This tutorial follows a nanobody, a small single-domain antibody fragment, as mutations were tried on it one mutant at a time. Its target was the alpha-amylase C-terminal domain-containing protein from Protostomia, in a sequence that may be only one domain of the whole.

Target sequence: MKIQLFLLAFIAINNDDYGLDQWLQTGLPQGQYCDVISGNLEQGRCTGKVITVQGDGRTKVTISNIEEDPMIAIHVDAKL
Starting nanobody: QVQLQESGGGLVQAGGSLRLSCAASGNISSIFEMGWYRQAPGKEREFVAGIQGGYTGYADSVKGRFTISRDNAKNTVYLQMNSLKPEDTAVYYCAAFDLRSLQIYWGQGTQVTVSS

Predicted complex (target, then binder):
Amino acid sequence: MKIQLFLLAFIAINNDDYGLDQWLQTGLPQGQYCDVISGNLEQGRCTGKVITVQGDGRTKVTISNIEEDPMIAIHVDAKL
Amino acid sequence: QVQLQESGGGLVQAGGSLRLSCAASGNISSIFEMGWYRQAPGKEREFVAGIQGGYTGYADSVKGRFTISRDNAKNTVYLQMNSLKPEDTAVYYCAAFDLRSLQIYWGQGTQVTVSS
């Protein structure tokens, strides 16, 4: 598993041969983010996965190793 | 695709200064954020500083000593490192997150060594 923290973005990649399901520190402000791998923020809604970042900056990340794109990516410009 | 070219690393005595540069080229119009990261031997790579638009941010260990800046005309991001400590010794990497390709691009890394 690879995690990349940016100041205003968070990317997680499941490059393992088993599923990822764990709490990770994103370093991002609390809120609901649209995963830009599975969709976009469009007209105030996420068209793909919604990633909820808690008040402590953590979120539960679930990424199957058999998905076509086994990663998530969120950033502050795609937030509800 | 994006290419990142780093420069400015080297050997410096404690208390000294260095300025790192990261020049971005290629298809750069959709880069969201650029940042500096470092990896010391036997440690995981860690965030040092980031810049996105007008926003900058720093790891607690470098606040007040390091300054990230950008020259948009040159598509270059700088890391001014002052009051260097032996603990700052690491390979420093530039990274960019691109919103079009959804790729993370990395420079080759530049060694910074701070002697006591």

Residues are numbered sequentially along each chain as shown, not by an antibody numbering scheme. Every structure and every outcome here was computed; nobody measured binding.

The starting design was modelled against a largely greasy face of the target. Strand residues Gln4, Leu5, Ala9, Ile11, Met71, Ala73 and His75 formed part of it, and loop residues Phe6, Leu7, Leu8, Val36, Ile37, Val76 and Asp77 the rest. In the binder's CDR1, Phe32 lay against the target's Leu8, Ala9, His75 and Asp77, while the side chain of Glu33 hydrogen-bonded to the backbone of Leu7 and Leu8. In CDR2, Gln52 and Tyr55 both met Leu8. CDR3 supplied most of the apolar contact: Ala95 and Phe97 on Phe6, with Phe97 also reaching Ala9 and Ile11; Leu99 on His75; Leu102 on Val36 and Ile37; and Ile104 on Gln4, Phe6 and Ile11. The framework helped through Tyr37, Phe47 and Trp106. Each mutant below was compared with the best design so far, which at the outset was this one.

The first mutant, A96L+I104V, changed two CDR3 positions. Computed binding went down steeply, so the starting design stayed in place. Ala96 had only grazed the target's Phe6, whereas Ile104 was in firm contact with Gln4, Phe6 and Ile11. The model gave no trustworthy placement for the mutant, so its new contacts cannot be read. Leucine is bulkier than alanine and valine slightly smaller than isoleucine, but the pair does not show which change mattered.

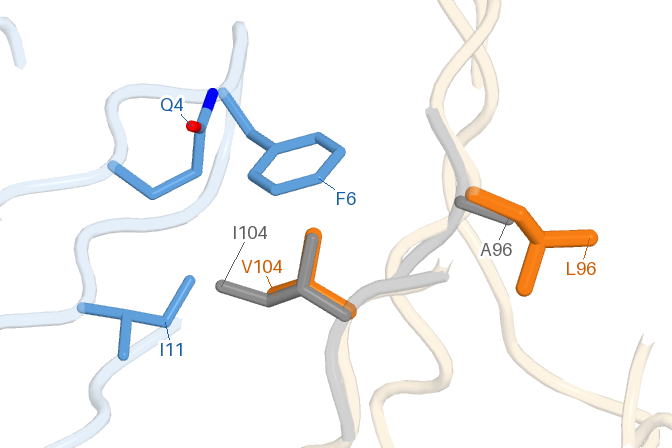
Close-up of A96L+I104V, with the old side chains gray, the new ones orange and the target's Gln4, Phe6 and Ile11 blue. Here and below, any dashes link polar atoms that lie close in one sampled model; the text counts only contacts that most of the models share.

Next came G57D+A95M, one mutation in CDR2 and one in CDR3. Computed binding again went far down, and neither mutation was kept. Gly57 had made only slight contact with the target's Leu7, and Ala95 had rested on Phe6. No reliable pose emerged for the mutant. Aspartate brought a negative charge close to a leucine and methionine brought bulk to a place held by a small residue; either could have hurt, and the test does not separate them.

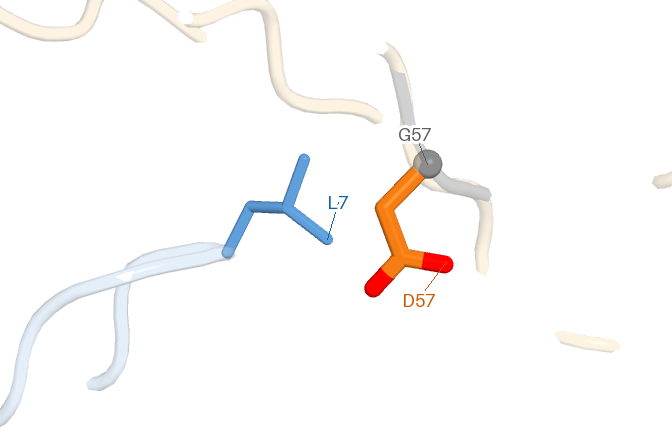
Close-up of G57D beside the target's Leu7.

The third mutant carried F97W, in the middle of CDR3. Its computed binding dropped a long way, and Phe97 was retained. That phenylalanine had been in contact with the target's Phe6, Ala9 and Ile11, an entirely apolar group. Tryptophan is apolar and aromatic too, but larger, so a likely reason is that this site had no room for the extra ring. The binding mode was not predicted with any confidence.

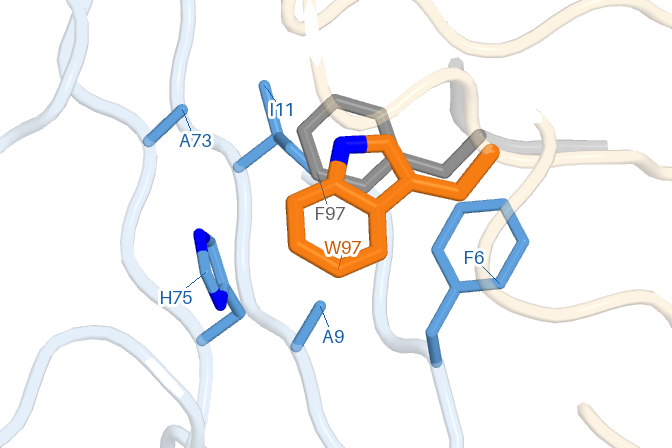
Close-up of F97W with the target's Phe6, Ala9, Ile11, Ala73 and His75.

In CDR2, Y55W exchanged one aromatic residue for a bigger one. Computed binding went down by a large margin, leaving the best design so far unchanged. Tyr55 had touched the target's Leu8. With tryptophan there, the model could not settle on a credible arrangement, perhaps because the bulkier side chain was hard to accommodate.

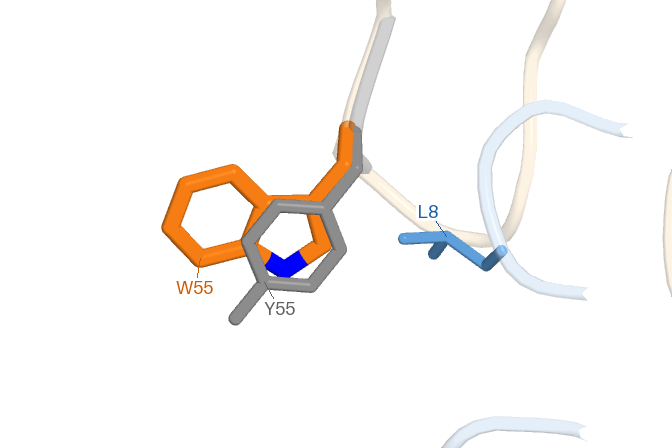
Close-up of Y55W at the target's Leu8.

E33W replaced a charged CDR1 residue with a large aromatic one. Computed binding fell heavily and the mutation was dropped. Glu33 had done two jobs: it lay against the target's Phe6 and Leu7, and its side chain hydrogen-bonded to the backbone of Leu7 and Leu8. Tryptophan has no carboxylate to take over those bonds, which probably contributed to the loss. The mutant itself had no dependable modelled interface.

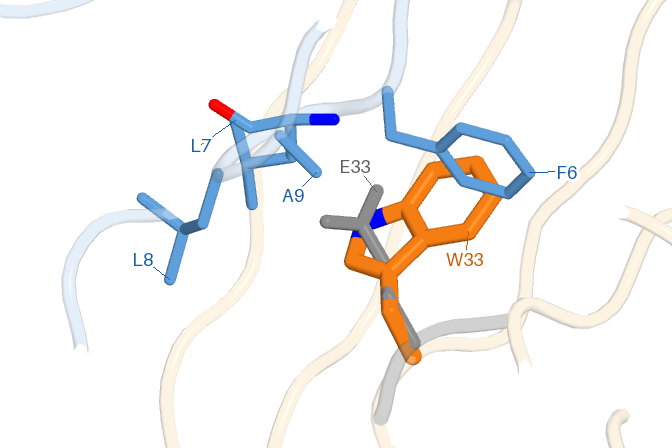
Close-up of E33W with the target's Phe6, Leu7, Leu8 and Ala9.

One position earlier in CDR1, F32L removed an aromatic ring while keeping an apolar side chain. This too sent computed binding sharply down, and Phe32 remained. The phenylalanine had covered the target's Leu8, Ala9, His75 and Asp77. Leucine is greasy but smaller and not aromatic, so the lost ring is a plausible cause. The prediction offered no firm pose in which to check.

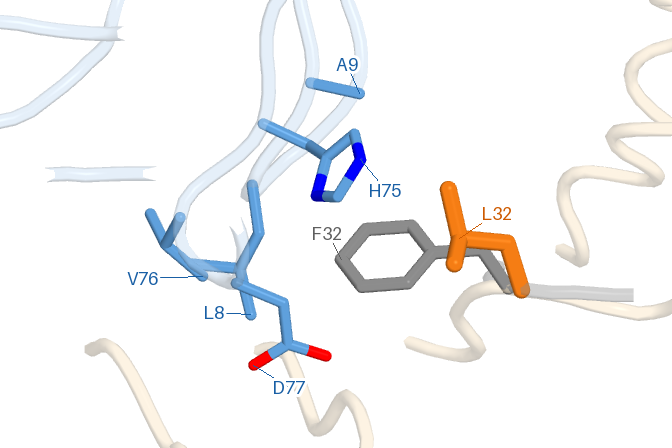
Close-up of F32L with the target's Leu8, Ala9, His75, Val76 and Asp77.

E33M returned to Glu33, this time with a flexible, uncharged side chain. Computed binding was again much lower, and the glutamate stayed. Methionine could in principle have met the target's Phe6 and Leu7, but it cannot replace the carboxylate that bonded to the backbone of Leu7 and Leu8. That is the likeliest explanation, although the mutant's own contacts were too uncertain to use.

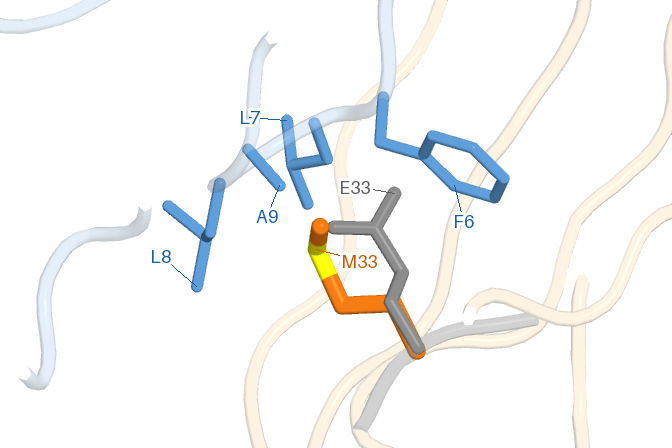
Close-up of E33M with the target's Phe6, Leu7, Leu8 and Ala9.

F32Y+I104V paired a CDR1 mutation with one in CDR3. Computed binding went up, and both mutations were carried forward in the new best design so far. Tyr32 kept the contacts of Phe32 with the target's Leu8, Ala9, His75 and Asp77 and added a hydrogen bond to Asp77. Val104 still met Gln4, Phe6 and Ile11, and the unchanged Phe97 now reached Ala73 as well. The added hydroxyl, in reach of a charged partner, is an attractive reason, but the two mutations were never scored apart.

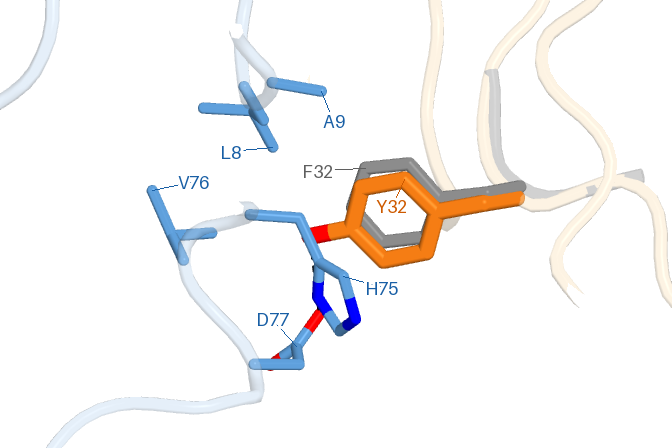
Close-up of F32Y with the target's Leu8, Ala9, His75, Val76 and Asp77.

On that improved background, T56R+A96L altered CDR2 and CDR3 together. Computed binding went down severely, and neither mutation was adopted. Thr56 had only brushed the target's Leu7, and Ala96 had done the same at Phe6. No usable pose was obtained. Arginine added length and positive charge beside a leucine, while leucine added bulk at position 96; the blame cannot be divided between them.

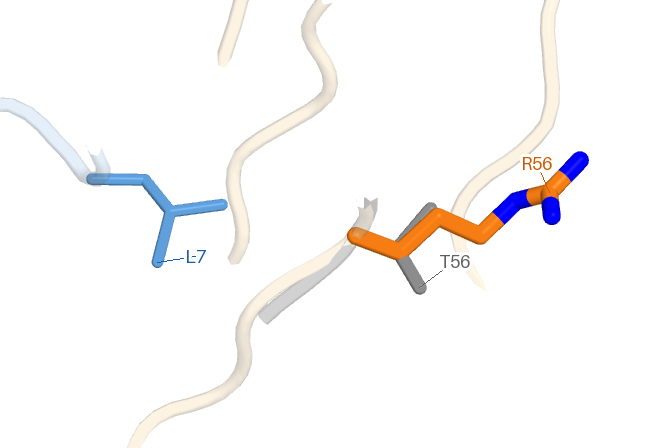
Close-up of T56R beside the target's Leu7.

F97W was then tested again, now alongside Tyr32 and Val104. The outcome was another steep fall in computed binding, so Phe97 stayed. By this point it touched the target's Ala73 in addition to Phe6, Ala9 and Ile11. The smaller valine at 104 had not made tryptophan acceptable, which fits the idea that the larger ring is too big here, though once more the mutant's placement was unclear.

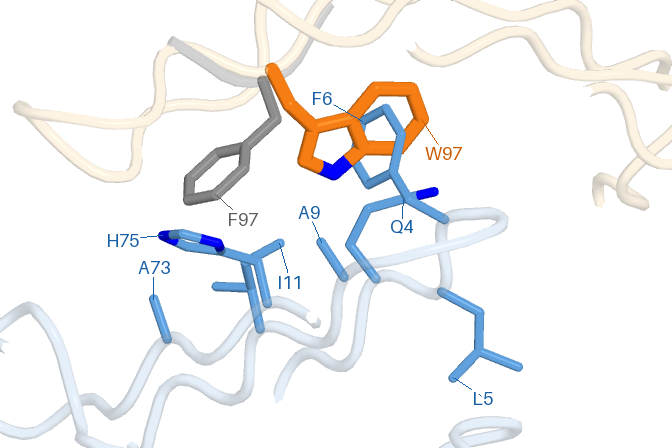
Close-up of F97W with the target's Gln4, Leu5, Phe6, Ala9, Ile11, Ala73 and His75.

Q52R put a positive charge into CDR2. Computed binding went far down and Gln52 was kept. The glutamine, polar but uncharged, had lain against the target's Leu8. A longer, charged side chain may suit that apolar neighbor poorly, but without a confident model the cause stays open.

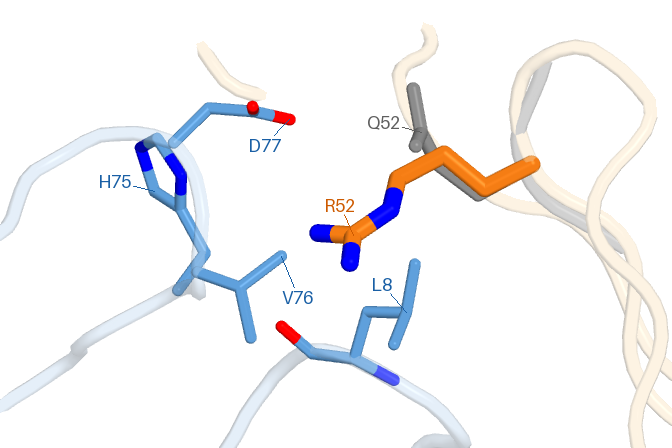
Close-up of Q52R with the target's Leu8, His75, Val76 and Asp77.

Q52S+L99T trimmed two contact residues, one in CDR2 and one in CDR3. The pair cost a great deal of computed binding, and both original residues remained. Gln52 had contacted the target's Leu8 and Leu99 had contacted His75. Serine and threonine are smaller than the residues they replaced, so lost contact surface is a reasonable guess, but the share of each is unknown and no pose could be trusted.

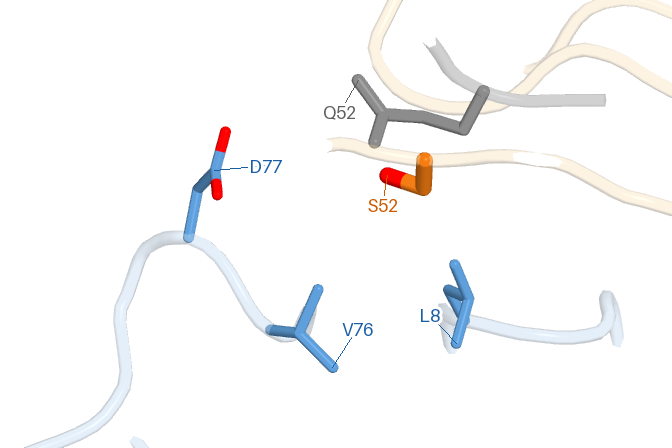
Close-up of Q52S with the target's Leu8, Val76 and Asp77.

Y55R gave CDR2 a positively charged side chain where tyrosine had been. Computed binding went up, and Arg55 joined Tyr32 and Val104 in the best design so far. The arginine still lay against the target's Leu8 and also formed a salt bridge with Asp77. Attraction between opposite charges probably explains the gain, and here a single mutation was responsible for it.

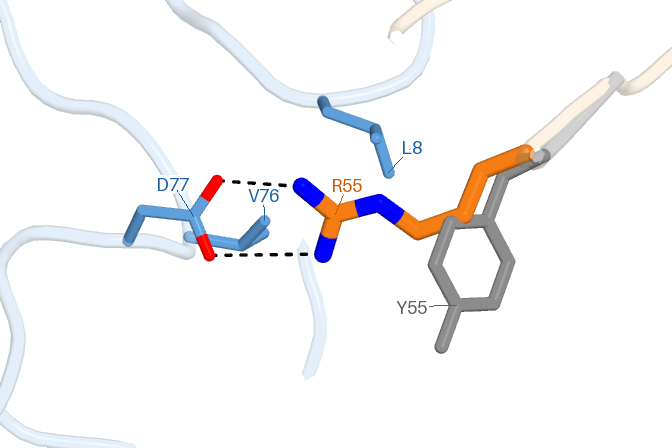
Close-up of Y55R with the target's Leu8, Val76 and Asp77.

T56A+F97Y joined a small CDR2 change to a new aromatic in CDR3. Computed binding dropped drastically, and neither mutation was kept. Ala56 grazed the target's Leu7 just as Thr56 had. Tyr97 held on to Phe6, Ala9 and Ile11 but lost Ala73, and the binder's Val104 no longer met Ile11. Tyrosine's polar hydroxyl may sit badly among these apolar residues, though the accompanying T56A keeps that from being certain.

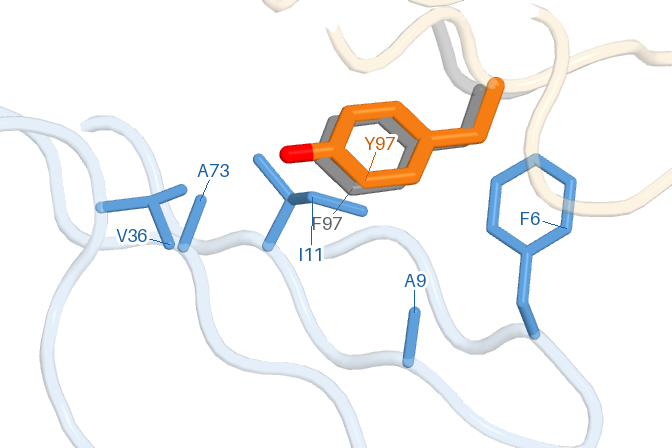
Close-up of F97Y with the target's Phe6, Ala9, Ile11, Val36 and Ala73.

L99I was a conservative swap in CDR3. Even so, computed binding went down by a wide margin, and Leu99 was retained. Isoleucine touched the target's His75 as leucine had, so the listed contacts do not explain the result. The two side chains are equally greasy and differ only in where they branch.

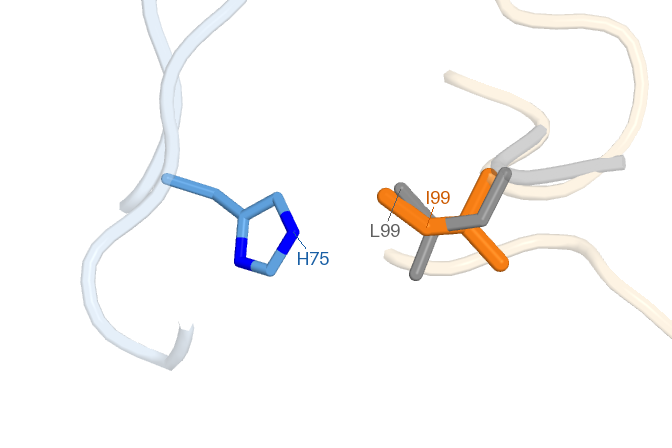
Close-up of L99I at the target's His75.

T56S made a small change in CDR2. Computed binding held about level, so the best design so far kept Thr56. Serine is slightly smaller but has the same hydroxyl group, and either residue made only marginal contact with the target's Leu7. With so little at stake there, a flat result is unsurprising.

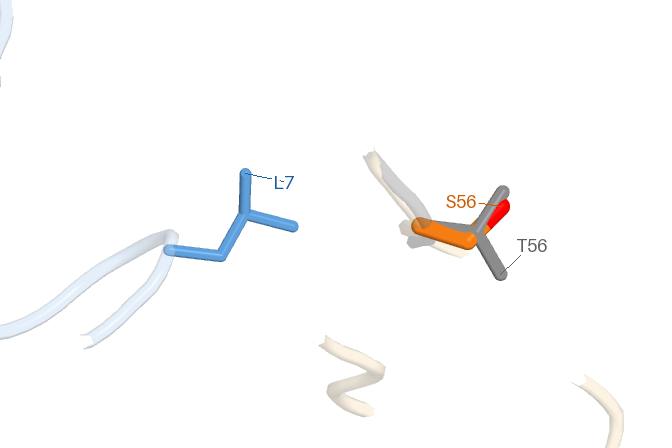
Close-up of T56S beside the target's Leu7.

E33Y+T56W placed aromatic residues in both CDR1 and CDR2. Computed binding plunged, and Glu33 and Thr56 stayed. Glu33 had still been hydrogen-bonding to the backbone of the target's Leu7 and Leu8, and tyrosine lacks its carboxylate. Tryptophan meanwhile added much bulk near Leu7. Either may have contributed, and the model gave no interface firm enough to decide.

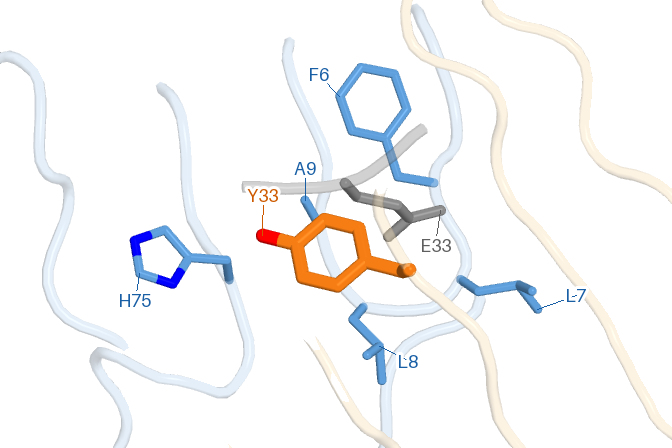
Close-up of E33Y with the target's Phe6, Leu7, Leu8, Ala9 and His75.

V104T, in CDR3, swapped an apolar side chain for a polar one of similar size. Computed binding went down markedly, and Val104 was kept. It had been in contact with the target's Gln4, Phe6 and Ile11. Since size hardly changed, the likely problem is a hydroxyl placed against mostly greasy neighbors, although the mutant's pose was not resolved.

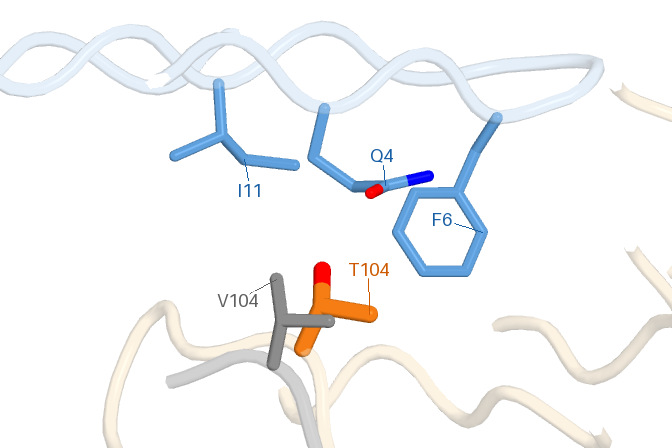
Close-up of V104T with the target's Gln4, Phe6 and Ile11.

The overall best was therefore the starting nanobody with F32Y, I104V and Y55R, and its computed binding was far above that of the start.

Final design: QVQLQESGGGLVQAGGSLRLSCAASGNISSIYEMGWYRQAPGKEREFVAGIQGGRTGYADSVKGRFTISRDNAKNTVYLQMNSLKPEDTAVYYCAAFDLRSLQVYWGQGTQVTVSS

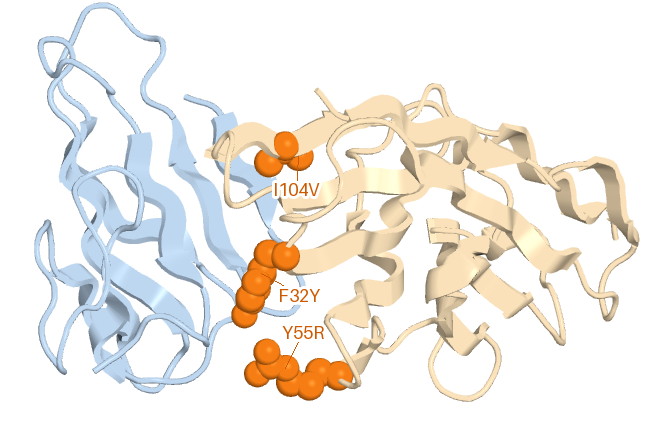
The whole final complex, with the target pale blue, the binder pale orange and the side chains that differ from the start shown as orange spheres.

The predictions favor a binder that covers this target's greasy surface and also answers the charge at its edge. At that edge sits Asp77. Position 55 did best with arginine, which pairs with Asp77 while resting on Leu8; tryptophan there was predicted to be poor. Position 32 appears to want an aromatic ring, and tyrosine, with its bond to Asp77, was part of a predicted gain shared with I104V.

Position 33 calls for glutamate, whose side chain holds the backbone of Leu7 and Leu8; no replacement tried there kept computed binding, though tyrosine was tested only alongside T56W. Position 97, facing Phe6, Ala9, Ile11 and Ala73, favors phenylalanine: tryptophan failed on two backgrounds, and tyrosine failed in company with T56A. Position 104 needs a modest apolar side chain such as valine, not threonine. Leucine is favored at 99, for reasons the contacts leave unclear, and glutamine at 52 over arginine, with serine doubtful because it was tried only with L99T.

Position 56 tolerates serine, but larger residues there were seen only in failing pairs. The same caution applies to added bulk at 95 and 96 and to aspartate at 57. Leu102, Tyr37, Phe47 and Trp106 also belong to the modelled interface, but they were never varied, so their importance remains untested.